The target is a bacterial putative restriction endonuclease domain-containing protein.

Target sequence: MAAVRKIKEKYTYENYKNWKDSEDWEIIGGKVYSMSPSPNRKHQEIASKIHGKIFRYLEGKKCKVYYELDVLLSEEDIVKPDILVVCDENKLTDKNINGAPDLVIEILSPSTAKRDKVLKYELYKKSGVKEYWIVDPYNLSIDVHNFKDEKVSHYFYEDTLENFKEKEQECENEKEKKENILEVGIFNGELKLDVNYLFED

Starting binder, a nanobody: QVQLVESGGGLVQAEGSLRLSCLVSGDTFSENVLGWYRQAPGKQREFVARIGIYGSTNYADSVRGRFTISKDNSKKTLYLQMGSLQPEDTAVYYCRLLGRRKYWGQGTQVTVSS

Co-folded model of the target and the binder:
Amino acid sequence: MAAVRKIKEKYTYENYKNWKDSEDWEIIGGKVYSMSPSPNRKHQEIASKIHGKIFRYLEGKKCKVYYELDVLLSEEDIVKPDILVVCDENKLTDKNINGAPDLVIEILSPSTAKRDKVLKYELYKKSGVKEYWIVDPYNLSIDVHNFKDEKVSHYFYEDTLENFKEKEQECENEKEKKENILEVGIFNGELKLDVNYLFED
Amino acid sequence: QVQLVESGGGLVQAEGSLRLSCLVSGDTFSENVLGWYRQAPGKQREFVARIGIYGSTNYADSVRGRFTISKDNSKKTLYLQMGSLQPEDTAVYYCRLLGRRKYWGQGTQVTVSS
């Protein structure tokens, strides 16, 4: 259980920064929300693959990728995304990210699915996040929201039939199935991710 | 080890119905996304339907509205209810644990005569 606090109509970063258990909480619209329990193995595997691909791509570049770092979007909005990319070094502080990341990625858990799909979508959109991914390990899907273009792309594990090399489908050599490719919009499509790879064990 | 065994295929006339079953051995049934695929003679294997861990479903456009995927966790069985069958649905149907390249069933033949 989190430490007892006086009930307030709205909470801010000034409150949050003094909490001994701040890692257990997010603040959205001045309201406090509990973080989910430790992510399960599947969640961590997907997160590691995505983070690793982005990290490798960003070697030698200005943008930075982080996981589970506090992001201060406003005095009443403090969140801890699973994965985030920041290209403006002026937003980096020793303790947190001050301002909207360019890319935010949330990987669903049972306890946070509604928050990520509804509450955080609207928050990230109005805060100036450029691209927001909702990764669903339970449907093996990724929704990619491009807020600049107001466009959403939906990706699912398993390509359409015309994208598979059927004669060798039981073997481990499935690299020819790259038809299910997610192009990372904030990098102008230079970084491409194989959606099937992200969800395979 | 995980084994998947499909059954329920057969010969049926156009506009008929069939129900396919896939029995999954092992302890992983309820923890995986499950799906049906099919392969017609001379064609590549294609996606038919999938059901998520918590029951959400998705279908290929060619079968939407005619096929229903479901599962019974207590029986460790995945189902595909196929209605309004057409000759184009003739194929070997396979069940799969999605995200696992090595876990396919042997398939069950569905033949739809005109």
């Amino acid at each position: 259980m989190a430490a007892v606090r006086k009930i307030k109509e709205k909470y801010t970063y000034e409150n949050y920064k003094n909490w001994k258990d701040s890692e257990d909480w997010e603040i959205i619209g001045g309201k406090v929300y509990s973080m989910s329990p430790s992510p399960n193995r599947k969640h961590q595997e997907i997160a590691s693959k995505i983070h690793g691909k982005i990290f490798r791509y960003l070697e030698g570049k200005k943008c930075k990728v982080y996981y589970e770092l506090d992001v201060l979007l406003s005095e009443e909005d403090i969140v801890k995304p699973d994965i985030l990319v920041v290209c403006d070094e002026n937003k980096l502080t020793d303790k947190n990210i001050n301002g909207a990341p360019d890319l935010v990625i949330e990987i669903l858990s049972p306890s946070t699915a509604k928050r990520d799909k509804v509450l955080k979508y609207e928050l990230y959109k109005k805060s100036g996040v450029k691209e927001y991914w909702i990764v669903d390990p339970y449907n093996l899907s990724i929704d990619v929201h491009n807020f600049k273009d107001e466009k959403v792309s939906h990706y699912f594990y398993e390509d359409t039939l015309e994208n598979f090399k059927e004669k060798e489908q039981e073997c481990e050599n499935e690299k020819e199935k790259k038809e299910n490719i997610l192009e990372v919009g904030i990098f102008n499509g230079e970084l491409k991710l194989d959606v099937n790879y992200l969800f395979e064990d | 080890q995980v084994q998947l065994v499909e059954s329920g295929g057969g010969l049926v006339q156009a506009e008929g119905s069939l129900r396919l079953s896939c029995l999954v051995s092992g302890d992983t049934f309820s923890e995986n996304v499950l799906g049906w695929y099919r392969q017609a003679p001379g064609k590549q294997r294609e996606f038919v339907a999938r059901i998520g861990i918590y029951g959400s479903t998705n279908y290929a456009d060619s079968v939407r509205g005619r096929f229903t995927i479901s599962k019974d966790n207590s029986k460790k069985t995945l189902y595909l209810q196929m209605g309004s069958l057409q000759p184009e649905d003739t194929a070997v149907y396979y069940c799969r644990l999605l995200g696992r390249r090595k876990y396919w069933g042997q398939g069950t033949q569905v033949t739809v005569s005109s």

Every structure and outcome described here was predicted by a model, and none was measured in an experiment.

## Mutant 1: R101L

R101, in the binder's CDR3 loop, only grazed target D201. In terms of predicted binding, R101L left the binder on par with the parent sequence (the best design so far), which was kept. The leucine found no steady partner, and in a shifted pose the binder's framework lost its Y37 contact with target E158 while its R45 met target F164. The arginine had probably contributed little in this arrangement.

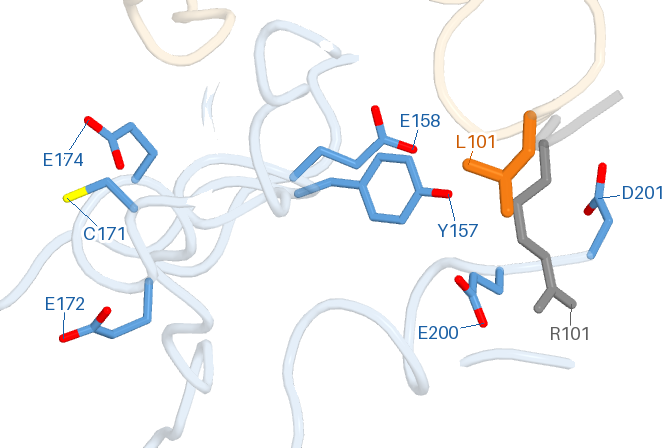
R101L near target Y157, E158, E200 and D201, with the old side chain gray, the new one orange and target residues blue. Here and below, any dashes link polar atoms that lie close in one sampled model; some don't hold up in repeat predictions, and the text doesn't count them.

## Mutant 2: I53D

In the binder's CDR2, I53 rested against target Y138, and their backbones shared a hydrogen bond. Swapping in I53D was predicted to give a weaker binder, and it was dropped. The mutant could not be placed on the target with confidence. Aspartate is costly to strip of water, so it plausibly suited an aromatic neighbour less well than isoleucine did.

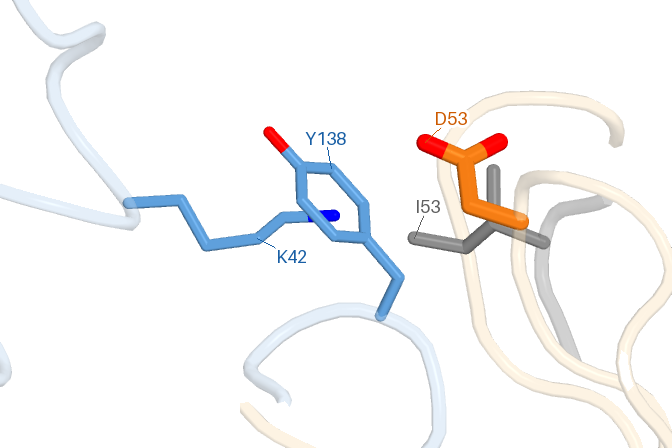
I53D with target K42 and Y138.

## Mutant 3: N58R

N58, also in CDR2, lay against target F156. With N58R, computed target engagement improved, and this mutant became the parent sequence.

The arginine kept the F156 contact and added a salt bridge to target E158. As the binder repositioned, its Y37 left E158, its R96 switched salt bridges from E158 to target D159, and its W104 settled against D159. Arginine likely suited position 58 because its long stem can lie along a ring while its charged tip reaches a nearby acid.

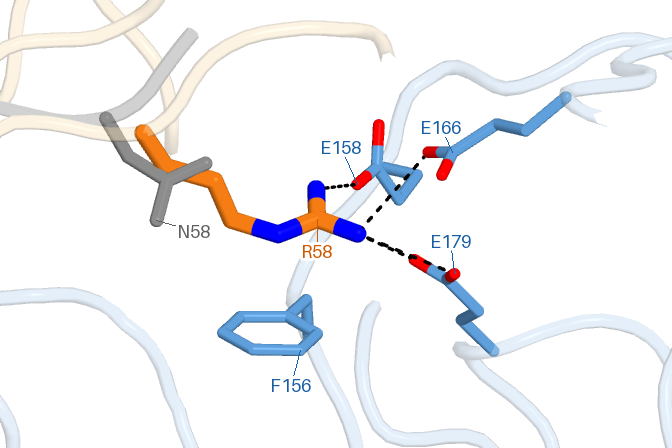
N58R with target F156, E158, E166 and E179.

## Mutant 4: R50W

In the new parent sequence, CDR2 residue R50 hydrogen-bonded to the backbone of target N139 and Y157 and formed a salt bridge with target E158. For binding the target, R50W was predicted to be far inferior, and it was discarded. No reliable bound arrangement emerged. A rigid, neutral tryptophan presumably could not replace arginine's charge and its fan of hydrogen-bond donors.

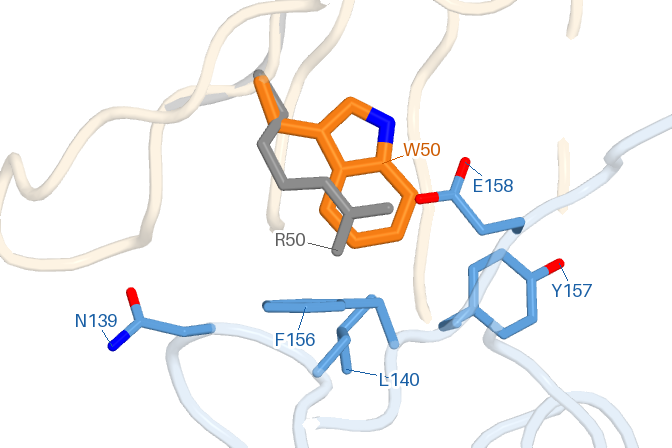
R50W laid onto the parent sequence's pose, with target N139, L140, F156, Y157 and E158.

## Mutant 5: R50E/I53M

This pair reversed the charge of binder R50, a partner of target E158, and replaced binder I53 beside target Y138. Introducing R50E/I53M gave a much weaker predicted binder, so the parent sequence stayed. The modelled complex was too uncertain to read. Repulsion between the new glutamate and target E158 is a reasonable guess, but I53M was never tried alone and may have shared the blame.

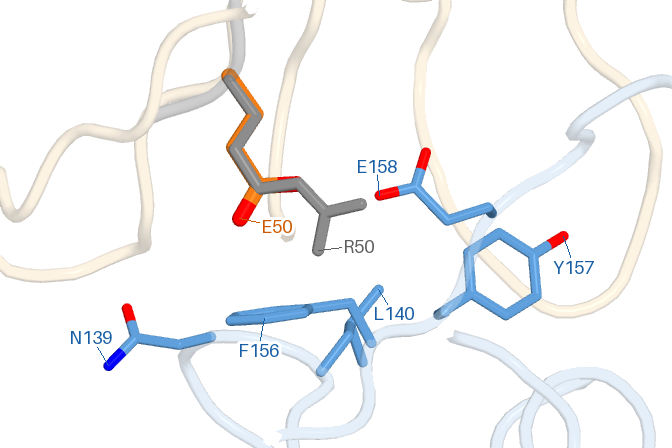
R50E laid onto the parent sequence's pose, near target N139, Y157 and E158.

## Mutant 6: L98Y

L98, in CDR3, sat against target Y157. The predicted effect of L98Y was a large drop in target engagement, and leucine was retained. There was no trustworthy pose to inspect, though a longer, stiffer side chain with a polar tip may have fitted poorly where leucine had been.

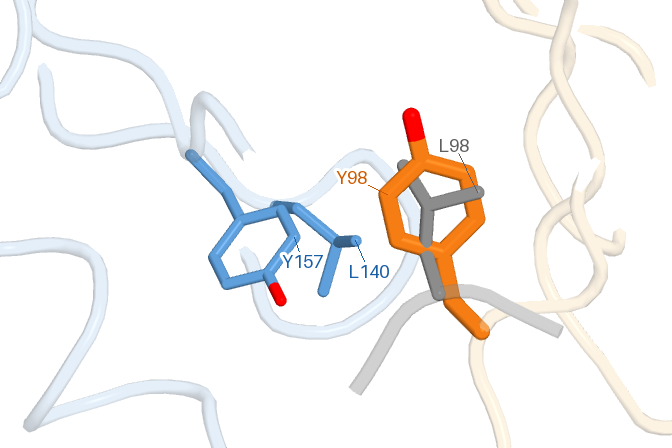
L98Y with target L140 and Y157.

## Mutant 7: R96H/L98W

Both CDR3 residues touched target Y157, and R96 also hydrogen-bonded to it and formed a salt bridge with target D159. In modelled binding, R96H/L98W was far inferior to the parent sequence and was set aside. Its placement was uncertain. Histidine is shorter than arginine and mostly neutral, while tryptophan is much bulkier than leucine, so either could have disrupted this patch.

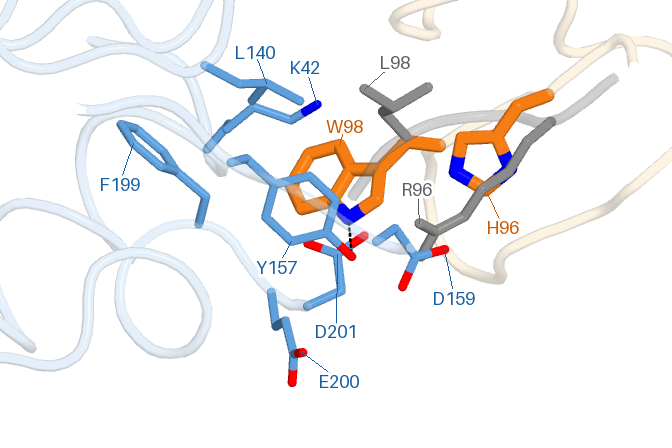
R96H/L98W among target residues including L140, Y157, D159 and F199.

## Mutant 8: Y54V

Y54, in CDR2, leaned on target P110 and Y138. Swapping in Y54V left a much weaker binder in the prediction, and tyrosine stayed. The model settled on no dependable pose. Aromatic rings pack well against proline and other rings, and the short, branched valine probably lacked the reach and surface to do the same.

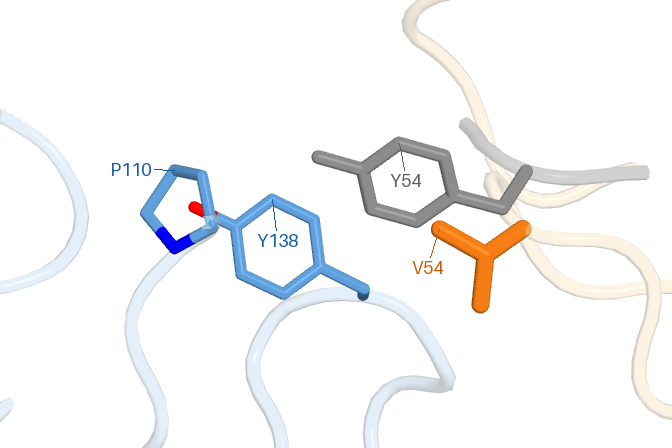
Y54V with target P110 and Y138.

## Mutant 9: R100K

R100, in CDR3, formed a salt bridge with target D201. Predicted engagement with R100K was comparable to that of the parent sequence, which remained unchanged. Lysine kept the bridge and lay against D201, as might be expected when charge is conserved. Elsewhere, binder R50 gained a hydrogen bond to the backbone of target L140, while binder R101 lost its salt bridge to target E200.

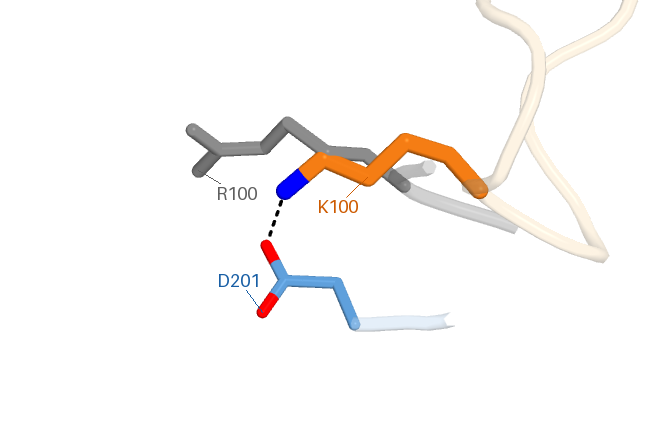
R100K with target D201.

## Mutant 10: R101F

In this parent sequence, binder R101 lay against target E200 and paired with its charge. R101F made the binder inferior in predicted binding and was not kept. Phenylalanine made no lasting contact, the pose moved, and binder R96 lost its hydrogen bond to target Y157. The contrast with the harmless R101L may reflect context, since this time the arginine had a salt bridge to lose.

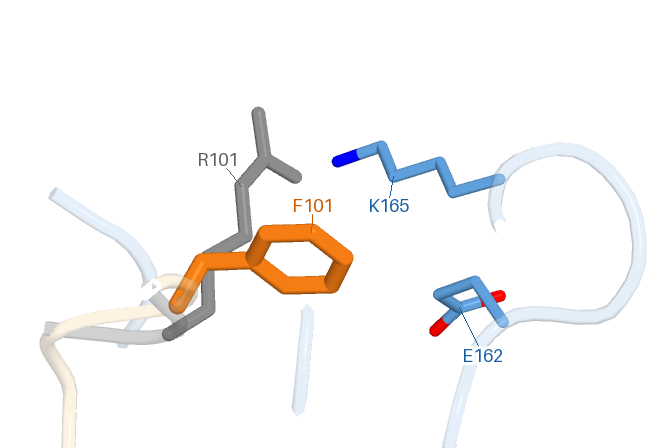
R101F with target E162 and K165, the old binder laid onto the new pose.

## Mutant 11: R96M

Binder R96 rested on target Y157 and D159, hydrogen-bonding to the former and forming a salt bridge with the latter. Substituting R96M was predicted to weaken binding greatly, and arginine was retained. No convincing complex was obtained. Methionine keeps much of arginine's flexible stem, which suggests that the charged, hydrogen-bonding tip was what mattered.

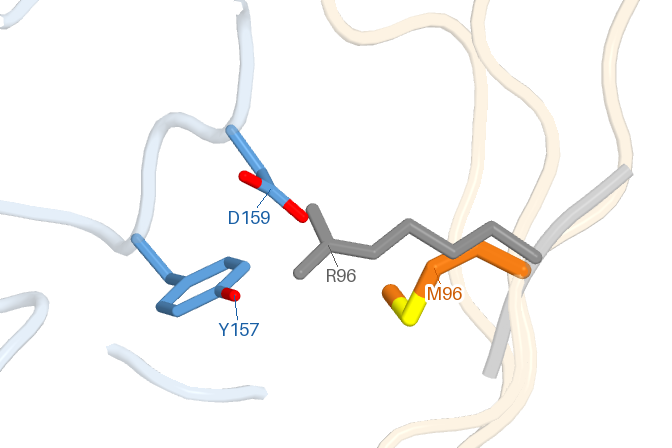
R96M with target Y157 and D159.

## Mutant 12: Y54M/S56T

In CDR2, Y54 touched target P110 and Y138, and S56 hydrogen-bonded to target N139. Y54M/S56T reduced computed engagement, and neither mutation was kept. Methionine reached Y138 but not P110, threonine touched N139 without the hydrogen bond, and binder R96 lost its bond to target Y157. Reduced packing, lost polar contacts or both could have been responsible.

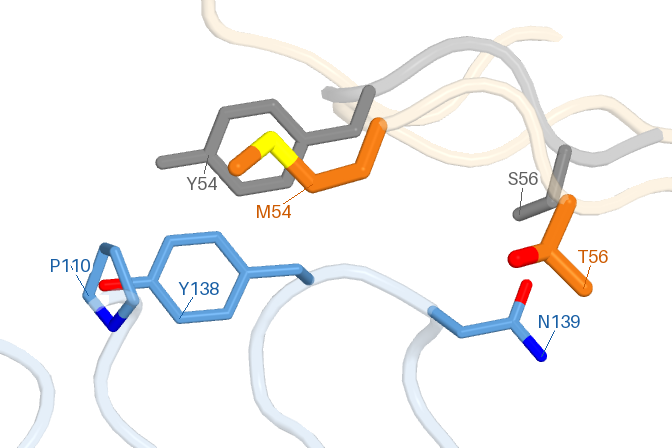
Y54M/S56T with target P110, Y138 and N139.

## Mutant 13: Y54E/R100K

This mutant changed binder Y54, on target P110 and Y138, together with binder R100, the partner of target D201. For binding the target, Y54E/R100K was modelled as inferior to the parent sequence and was dropped.

Lysine preserved the salt bridge, but glutamate merely brushed target N139. In the altered pose, binder I53 moved its backbone hydrogen bond from target Y138 to N139, and binder S56 and R96 lost their bonds to target N139 and Y157, respectively. Because R100K alone had been neutral, Y54E was the likelier cause.

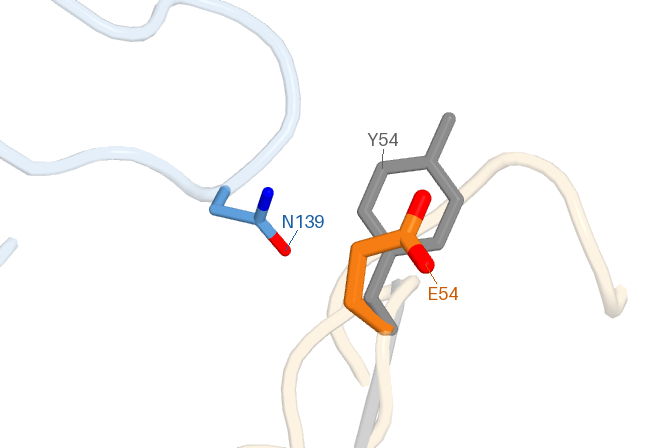
Y54E with target N139, the old binder laid onto the new pose.

## Mutant 14: I53L/S56F

Binder I53 held target Y138 through packing and a backbone hydrogen bond, while binder S56 bonded to target N139. Swapping in I53L/S56F gave a weaker predicted binder, and the parent sequence stood.

Each new residue touched the old partner without the hydrogen bond. The pose changed, separating binder Y54 from target P110 and costing binder R96 its bond to target Y157 and its packing on target D159. A bulky ring in place of a small polar group may have displaced the loop, although the leucine could also have contributed.

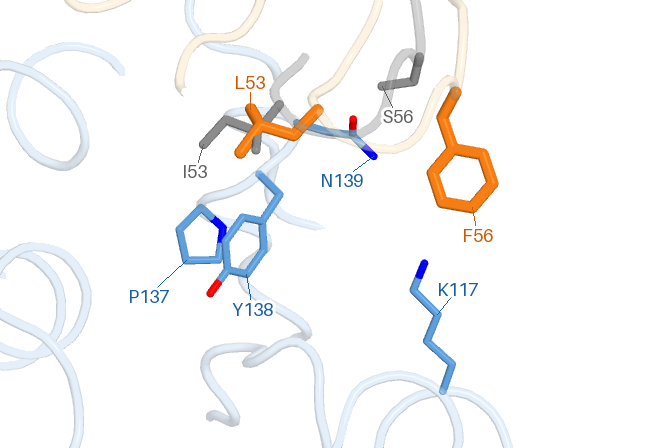
I53L/S56F with target K117, P137, Y138 and N139.

## Mutant 15: I53V/S56D

The same CDR2 residues, facing target Y138 and N139, became valine and aspartate. Predicted target engagement improved with I53V/S56D, and both mutations joined N58R in the parent sequence.

Binder V53 touched target Y138 and N139 and made a backbone hydrogen bond to N139, while D56 preserved serine's bond to that residue. The binder resettled, with its Y37 and R50 bonding to the backbone of target E158 and L140, respectively, and its F47 resting on E158. Its Y54 left target P110 and Y138, and its R96 lost the bond to target Y157, so that loss did not always signal a poorer design. Compact side chains that preserve hydrogen bonding to N139 may suit this spot, but neither mutation can be credited alone.

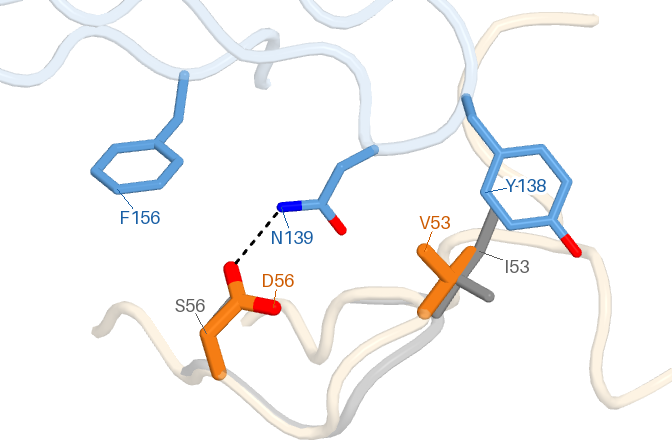
I53V/S56D with target Y138, N139 and F156, the old binder laid onto the new pose.

## Mutant 16: Y54L

Binder Y54 now hydrogen-bonded to target D136 and lay against target N139. In terms of expected binding, Y54L was far inferior to the parent sequence and was rejected.

Leucine settled on target Y138, and the backbone bond of binder V53 moved there from N139. The shift broke the contacts of binder Y37 and F47 with target E158 and brought binder D56 close to target D136. Losing the tyrosine's hydrogen bond while crowding like charges together could explain the drop.

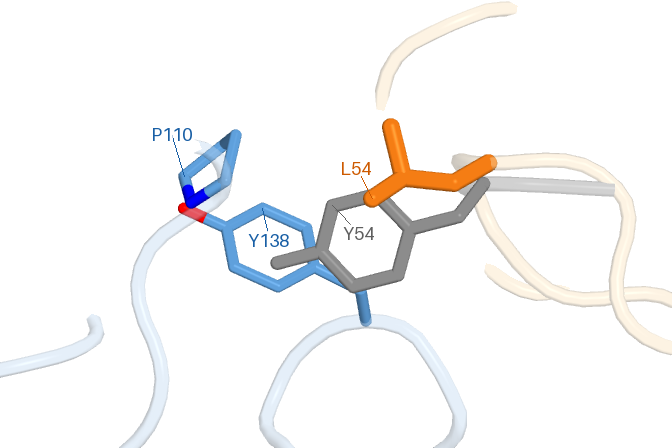
Y54L with target P110 and Y138, the old binder laid onto the new pose.

## Mutant 17: Y54P/L98V

This pair replaced binder Y54, engaged with target D136 and N139, and binder L98, on target Y157. Introducing Y54P/L98V was predicted to leave a much weaker binder, and the parent sequence was kept.

Proline touched target Y138 and N139, and valine touched target L140 and Y157. As the pose moved, binder Y37 traded target E158 for D159, binder F47 left E158, and binder R50 lost its bond to the backbone of target N139. The contacts alone do not explain so large a drop, though it fits the poor showing of other Y54 replacements.

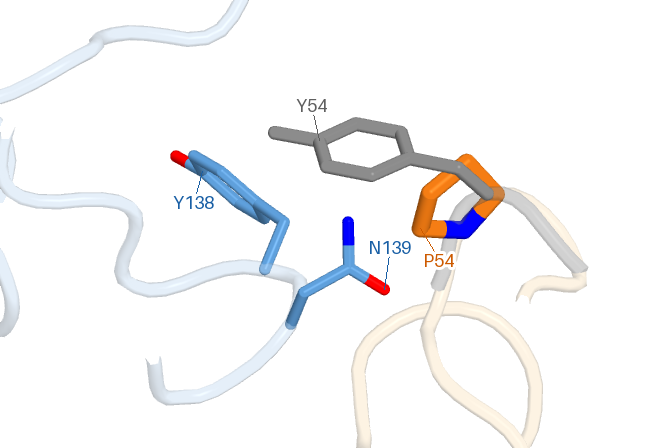
Y54P with target Y138 and N139, the old binder laid onto the new pose.

## Mutant 18: G52A/R100T

G52, in CDR2, scarcely reached target N139. R100, in CDR3, formed a salt bridge with target D201 but also sat near the like-charged target R41. G52A/R100T increased computed target engagement, and both mutations were carried forward.

Alanine nestled against N139, while threonine only skimmed target Y157 and E200. In the new pose, binder V53 and G99 made backbone-to-backbone bonds with target Y138 and D201, respectively, and binder Y54 returned to Y138. Binder Y37 and F47 lost their contacts with target E158, and binder R50 its bond to target L140. The added methyl may have filled a small gap, and removing the arginine may have relieved repulsion, but their effects were not separated.

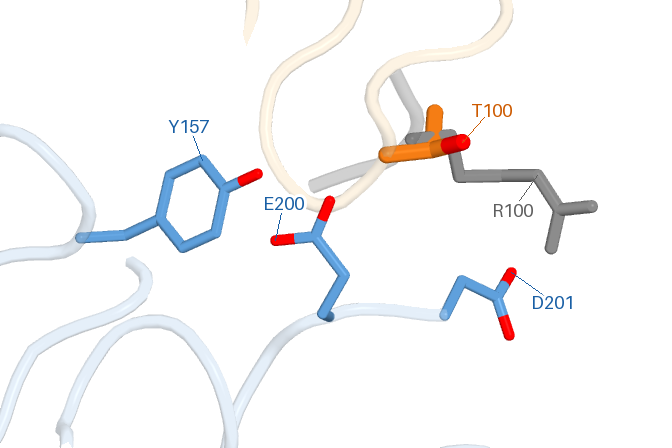
R100T with target Y157, E200 and D201, the old binder laid onto the new pose.

## The final design and the target's preferences

The best design was mutant 18, carrying G52A/I53V/S56D/N58R/R100T. It was predicted to bind far better than the starting nanobody, with moderate confidence in the modelled interface.

Final sequence: QVQLVESGGGLVQAEGSLRLSCLVSGDTFSENVLGWYRQAPGKQREFVARIAVYGDTRYADSVRGRFTISKDNSKKTLYLQMGSLQPEDTAVYYCRLLGTRKYWGQGTQVTVSS

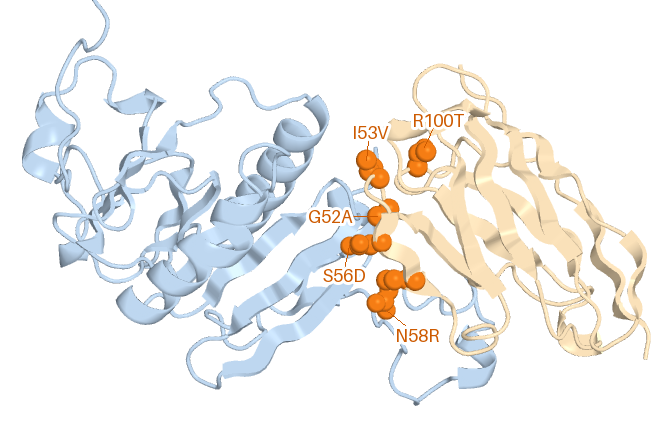
The whole final complex, with the target pale blue, the binder pale orange and the side chains that differ from the start as orange spheres.

The predictions favor a binder that grips target Y138 to L140 and F156 to D159, with CDR3 extending to target E200 and D201. Arginine is preferred at binder positions 50, 58 and 96, where its reach, charge and hydrogen-bond donors seem to suit a surface of rings, acids and exposed backbone. Leucine is favored at binder position 98, against target Y157, and arginine at 101 once it can reach target E200. Binder position 100 need not be positive.

Around target Y138 and N139, the predictions favor tyrosine at binder position 54 with compact neighbours: alanine at 52, valine at 53 and a small hydrogen-bonding residue such as aspartate at 56, although those three were introduced only in paired mutations. They argue against replacing binder Y54, removing the arginine at 50 or 96, placing an acid at 53, or putting a large aromatic ring at 98 and possibly at 56.